# Computed effects of mutations in a two-helix minibinder against an MpsC-domain protein

## The target and its site

The target is the MpsC domain-containing protein of a Na+-translocating, membrane potential-generating system from Fusibacter; the chain modelled may be one domain of it.

Target sequence: MNVKKEYERIILSKYVGHIKRVGGRGPKNIYVKIEDRHITINFALVFSPLEKFVYENLENASTLLTDLYNRVGHIIIPDFIDELSQEMQQPIEYVDYVIDVDNNSFQIILKSRSSIG

The site is mostly helical. Phe53, Val54, Leu64, Leu68, Val72, Ile75 and Ile76 give it a greasy surface, while Lys20, Arg21, Arg71, Asp79 and Glu83 add charge. Loops contribute Gly24, Arg25, Ser48, Leu58, Glu59 and Asn60.

The binder is a 72-residue minibinder that meets this site with two helices.

Starting binder sequence: MSEEEVKKEMEKEIEKVLEEYLISLIERYRKGRLNRSDEDEDRSDFELVDEILLKALIRALEKKKKKKKKKN

Each mutant is compared with the parent, the best design so far, and replaces it only if predicted to be better. Structures and outcomes alike are model-based predictions; none has been tested by experiment.

## Helix 1, from Leu58 to Asp79

The binder with Lys7Leu/Tyr21Met is predicted to be a comparable hit to the parent, which stays in place. Lys7 of the parent forms a salt bridge with target Glu59, and Leu7 finds no lasting partner. Tyr21 hydrogen-bonds to target Ser48 and Glu51 and touches Leu50, Glu51 and Leu68; Met21 keeps only the contacts with Leu50 and Glu51. New contacts from binder Glu11, Ile14 and Glu15 to Leu58, Val54 and Leu64 may offset these losses.

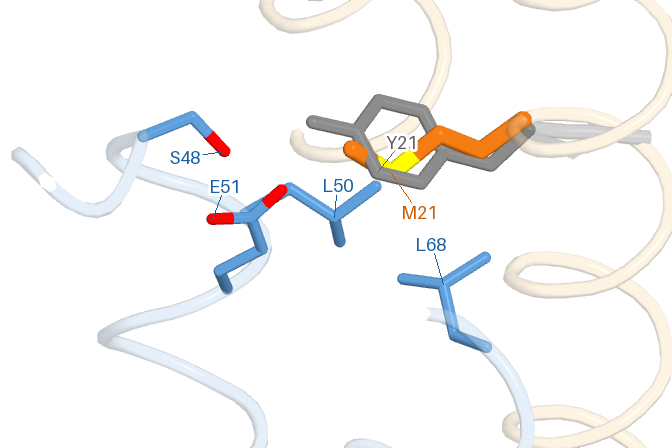
Close-up of Tyr21Met with target residues Ser48, Leu50, Glu51 and Leu68; the old side chain is gray, the new one orange and the target blue. These views use one predicted model apiece and draw its polar contacts as dashes; the text counts only contacts that most of the models share.

The Lys7Phe/Met10Glu/Leu61Ile mutant behaves in the model as a binder equivalent to the parent, which is kept. Phe7 gives up the salt bridge with target Glu59 and gains no stable contact, and residue 10 has none before or after. On helix 2, Ile61 still covers target Phe53 and also reaches Leu58, plausibly because isoleucine is as greasy as leucine and similar in size.

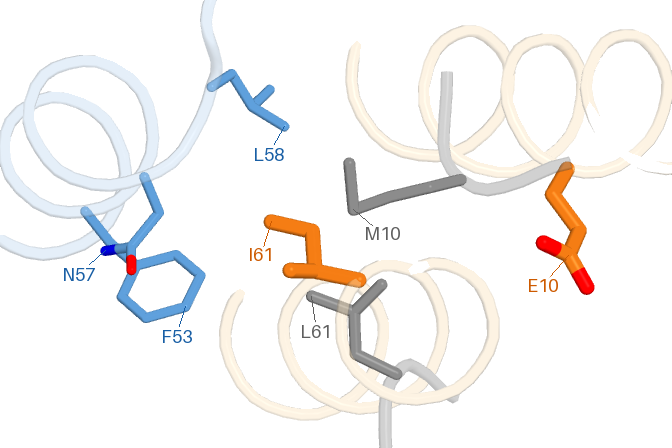
Close-up of Leu61Ile and Met10Glu with target residues Phe53, Asn57 and Leu58.

When Tyr29Thr/Leu57Trp is modelled, the complex with the target is strongly destabilized, and the parent stands. Tyr29 of the parent hydrogen-bonds to target His18 and Asp79, pairs backbone to backbone with Arg21, and lies against His18, Arg21, Val22, Ile75, Ile76 and Asp79. Leu57 covers Phe53. The mutant has no reliable predicted pose, so its own contacts cannot be read. Threonine is probably too small to replace the tyrosine ring, but Leu57Trp may share the blame.

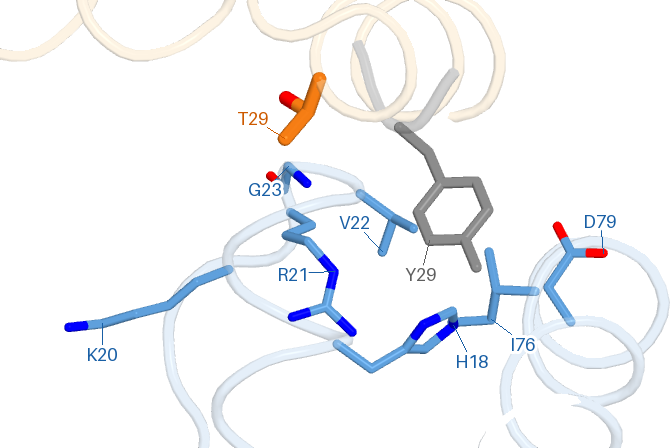
Close-up of Tyr29Thr with target residues His18, Lys20, Arg21, Val22, Gly23, Ile76 and Asp79.

Predicted affinity for the Glu11Arg/Gly32Ser mutant goes up, and this mutant becomes the parent. Glu11 only grazes target Asn60, whereas Arg11 lies along Leu58 and Leu64. Gly32 makes slight contact with target Arg21, and Ser32 makes a firmer one. Binder Ile14, Glu15 and Val17 also gain contacts with Val54, Leu64 and Leu50, although Tyr29 loses His18. Both new side chains are larger, which may explain the added contact; the model does not separate their effects.

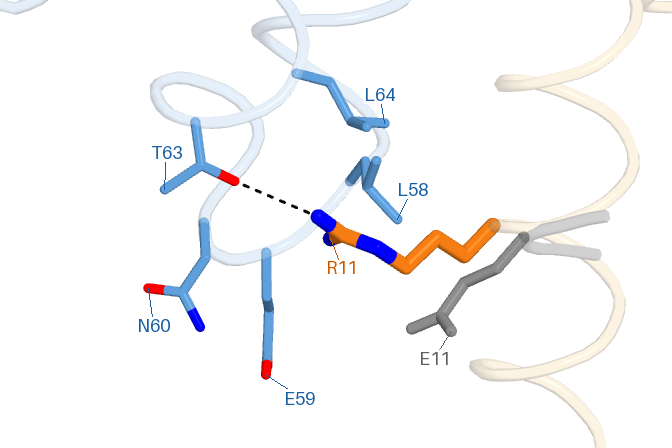
Close-up of Glu11Arg with target residues Leu58, Glu59, Asn60, Thr63 and Leu64.

## Helix 2 and the Gly23–Gly24 turn

In this model, Asp42Val appears to leave the binder better at binding the target, and it is carried forward. Asp42 has no stable partner, while Val42 lies against target Arg21, Gly23 and Gly24. Nearby, binder Arg43 gains a hydrogen bond to the backbone of Gly24, despite sitting close to the like-charged Arg25, and Phe46 adds contact with Ser48. As the only mutation here, Asp42Val earns the credit; a small greasy side chain probably suits this glycine-lined surface better than a charged one.

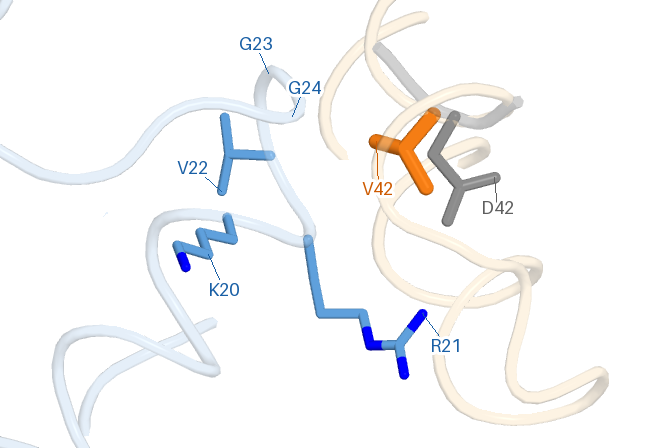
Close-up of Asp42Val with target residues Lys20, Arg21, Val22, Gly23 and Gly24.

Arg11Glu/Ile14Ala/Glu39Val is probably a much worse binder by prediction, and the parent is retained. In the parent, Arg11 contacts target Leu58 and Leu64 and hydrogen-bonds to Thr63 and the backbone of Glu59. Ile14 fills in against Val54 and Leu58, and Glu39 forms a salt bridge with Lys20. No trustworthy pose emerges for the mutant. Alanine offers much less greasy surface than isoleucine, a likely contributor, but three mutations arrive together.

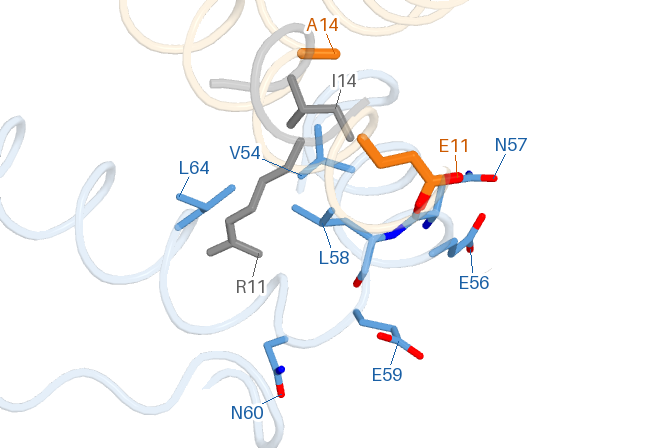
Close-up of Arg11Glu and Ile14Ala, with the mutant laid onto the parent's pose, near target residues Val54, Glu56, Asn57, Leu58, Glu59, Asn60 and Leu64.

The binder with Arg11Glu/Ser37Ile/Ser44Glu is predicted to be a stronger hit than the parent and takes its place. Glu11 keeps the contact with target Leu58 but loses Leu64 and the hydrogen bonds. Ser37 merely brushes Arg21, Ile37 has no stable contact, and residue 44 has none either way. Binder Arg28 gains a hydrogen bond to the backbone of Val22, while Arg43 is no longer close to Arg25. These contacts do not clearly explain the gain, and no single mutation can claim it.

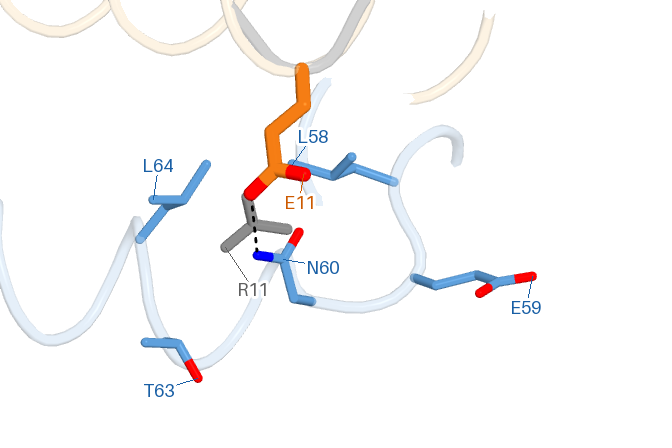
Close-up of Arg11Glu with target residues Leu58, Glu59, Asn60, Thr63 and Leu64.

## Flanks of the two helices

The Met10Gln/Lys64Leu mutant behaves in the model as a severely compromised binder, so the parent stays. Neither Met10 nor Lys64 has a stable target contact in the parent, and the mutant yields no dependable pose. The contacts offer no explanation for so large a loss.

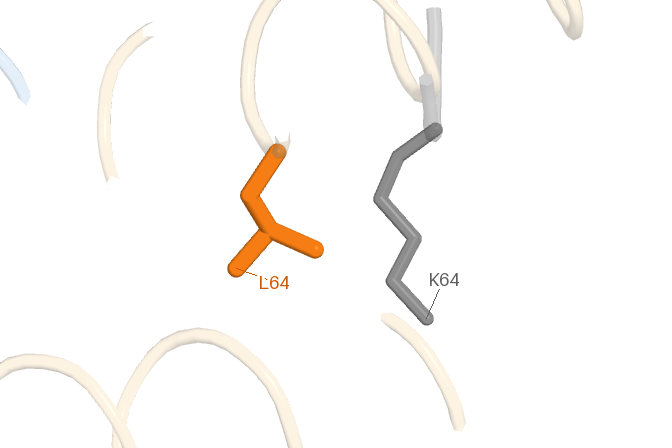
Close-up of Lys64Leu, with the mutant laid onto the parent's pose and no target residue close enough to be drawn.

When Glu15Lys/Glu51Ser is modelled, the complex with the target is essentially unaffected, and the parent is kept. Lys15 maintains the contact that Glu15 makes with target Leu64. Residue 51 has no stable partner in either design. The carbon chain of either residue at 15 probably serves Leu64 well enough, whatever the charge.

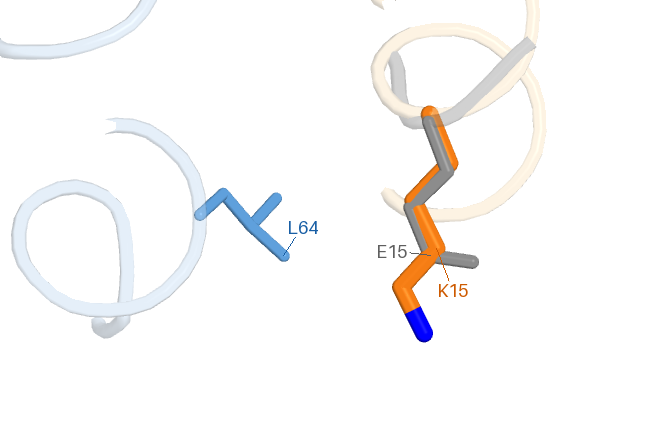
Close-up of Glu15Lys with target residue Leu64.

Predicted affinity for the Val49Ala mutant stays about the same, leaving the parent unchanged. Residue 49, on helix 2, has no stable target contact as valine or as alanine, which fits the small effect of trimming it.

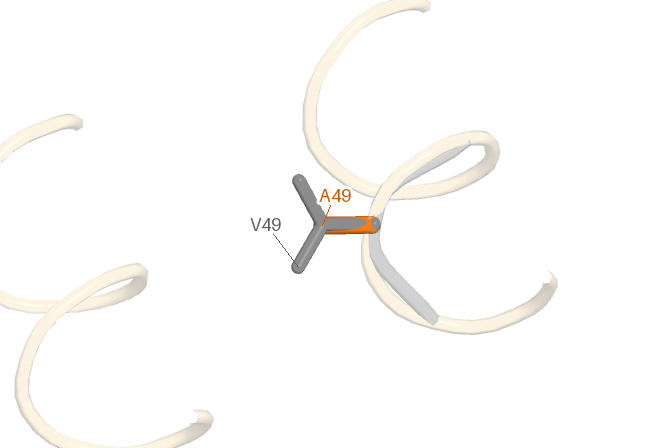
Close-up of Val49Ala, with no target residue close enough to be drawn.

In this model, Lys7Tyr/Leu54Asn appears to leave the binder worse at binding the target, and the parent remains. Tyr7 exchanges the Glu59 salt bridge for contacts with target Leu58 and Glu59 and hydrogen bonds to Asn60 and the backbone of Glu59 and Asn60. Leu54 touches Pro49, Leu50 and Phe53; Asn54 keeps only Leu50. Polar asparagine probably suits this greasy spot poorly, though Tyr7 cannot be ruled out as a cause.

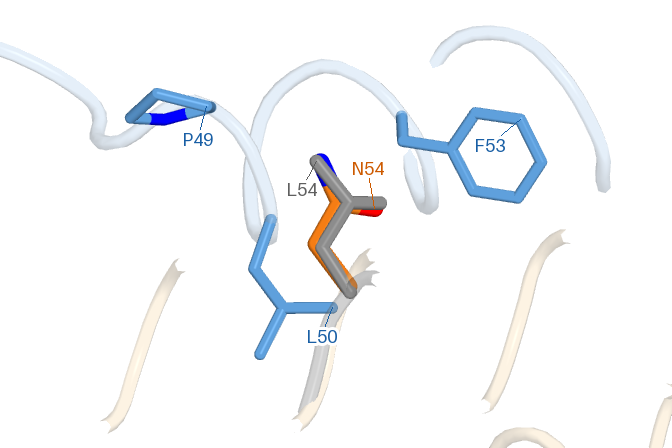
Close-up of Leu54Asn with target residues Pro49, Leu50 and Phe53.

Glu39Val/Lys64Leu is probably a neutral change by prediction, and the parent is not replaced. Glu39 loses its salt bridge with target Lys20, but Val39 gains contact with Gly24, a possible compensation. Leu64, like Lys64, has no stable partner.

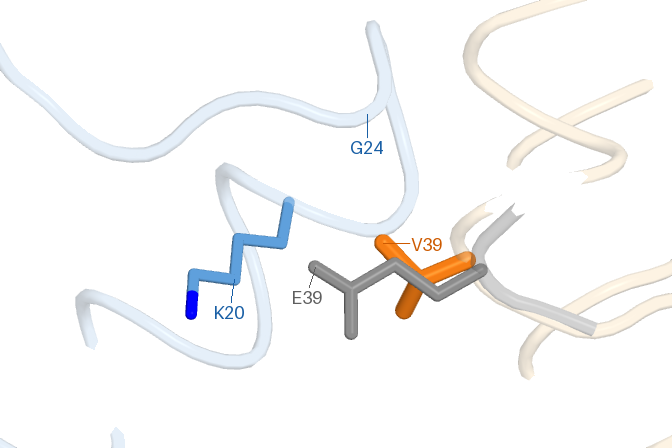
Close-up of Glu39Val with target residues Lys20 and Gly24.

The binder with Glu13Val is predicted to be a comparable hit to the parent, which carries on. Residue 13 of helix 1 makes no stable target contact before or after, so the change from charged to greasy probably matters little to the interface.

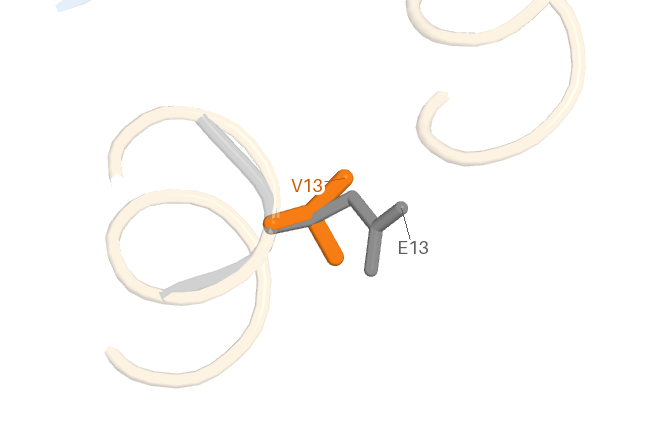
Close-up of Glu13Val, with no target residue close enough to be drawn.

## Around Arg21, Val22 and Asp79

The Arg28Tyr mutant behaves in the model as a compromised binder, and the parent is kept. Arg28 hydrogen-bonds to the backbone of target Val22; Tyr28 loses that bond and just grazes Arg21. Elsewhere, binder Tyr29 loses contact with His18, Glu39 its salt bridge with Lys20, and Val42 its contact with Arg21. With only one mutation present, the loss traces to residue 28, probably because tyrosine does not replace the arginine's polar contact.

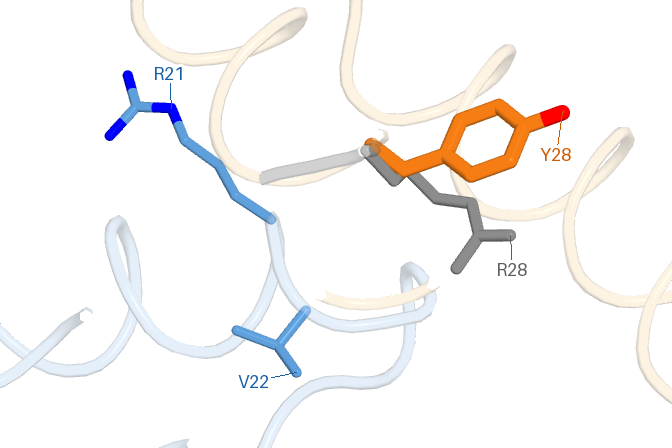
Close-up of Arg28Tyr with target residues Arg21 and Val22.

When Tyr29Lys/Leu61Lys is modelled, the complex with the target is strongly destabilized, and the parent stands. Tyr29 hydrogen-bonds to target His18 and Asp79 and lies against His18, Arg21, Val22, Ile75 and Ile76, while Leu61 covers Phe53. The mutant's pose is too uncertain to interpret. Placing charged lysines where the parent has greasy contacts is a likely problem, but the two mutations cannot be separated.

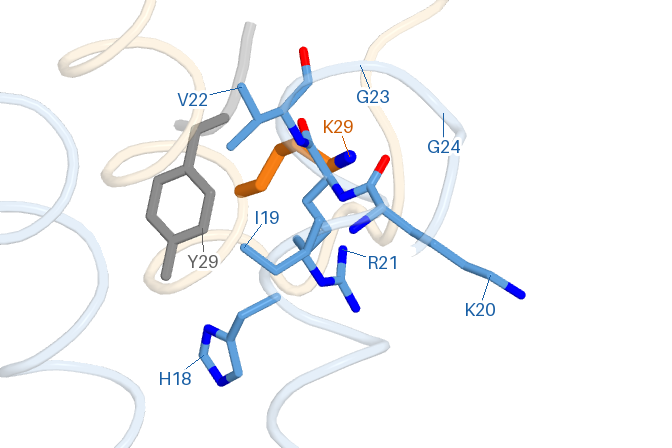
Close-up of Tyr29Lys, with the mutant laid onto the parent's pose, near target residues His18, Ile19, Lys20, Arg21, Val22, Gly23 and Gly24.

Predicted affinity for the Tyr29Arg/Arg33Met/Glu47Lys mutant goes down sharply, and the parent remains. Besides the Tyr29 contacts, the parent has salt bridges from Arg33 to target Asp79 and Glu83 and from Glu47 to Arg25. No reliable pose is predicted for the mutant. Met33 cannot form a salt bridge and Lys47 has the same charge as Arg25, so lost charge pairing probably contributes, alongside the loss of Tyr29.

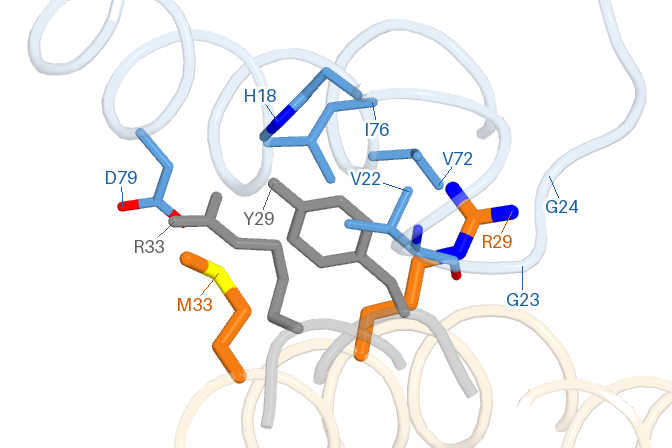
Close-up of Tyr29Arg and Arg33Met with target residues His18, Val22, Gly23, Gly24, Val72, Ile76 and Asp79.

## The final design

The overall best is the parent established by Arg11Glu/Ser37Ile/Ser44Glu. It differs from the starting binder by Gly32Ser, Ser37Ile, Asp42Val and Ser44Glu, has glutamate again at 11, and is predicted to be a far better binder than the start.

Final binder sequence: MSEEEVKKEMEKEIEKVLEEYLISLIERYRKSRLNRIDEDEVREDFELVDEILLKALIRALEKKKKKKKKKN

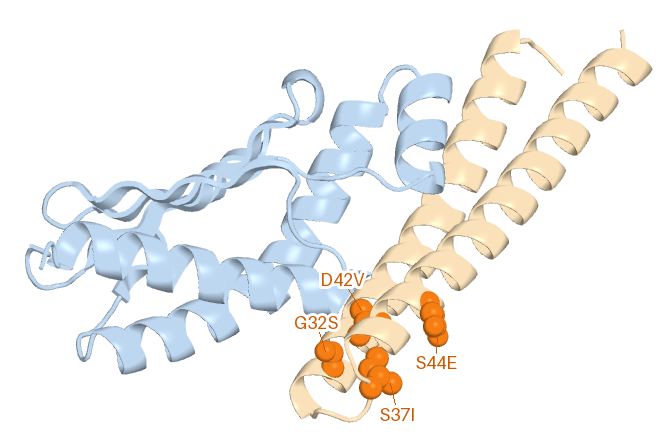
The whole final complex, with the target pale blue, the binder pale orange and the side chains that differ from the start shown as orange spheres.

## What this target wants from a binder

The predictions favor a greasy core flanked by matched charges. On helix 1, Ile14, Leu18, Leu22, Leu25 and Ile26 face the target's greasy helices. On helix 2, Leu53, Leu54, Leu57, Ile58 and Leu61 gather around Leu50 and Phe53. Isoleucine is tolerated at 61. Mutants with alanine at 14, asparagine at 54 or lysine at 61 fare worse, always with other mutations present.

Tyr29 is best left alone: mutants carrying threonine, lysine or arginine there all fall far behind, though never with that mutation alone. Arg28 has clearer support, since its change to tyrosine is tested singly. Valine at 42 is the clearest gain, suited to the surface around Gly23 and Gly24.

Arg33 and Glu47 are worth keeping opposite Asp79, Glu83 and Arg25, although their loss is modelled only together with that of Tyr29. Other charges look more negotiable: the salt bridges of Lys7 and Glu39 can each be lost in mutants that hold level. Position 11 works in the model as glutamate or arginine, and position 15 as glutamate or lysine.

Positions without target contact are not automatically free. Val49Ala and Glu13Val are neutral, yet Met10Gln/Lys64Leu is predicted to be severely damaging. Lys64Leu is tolerated alongside Glu39Val, which shifts suspicion toward Met10Gln without proving it.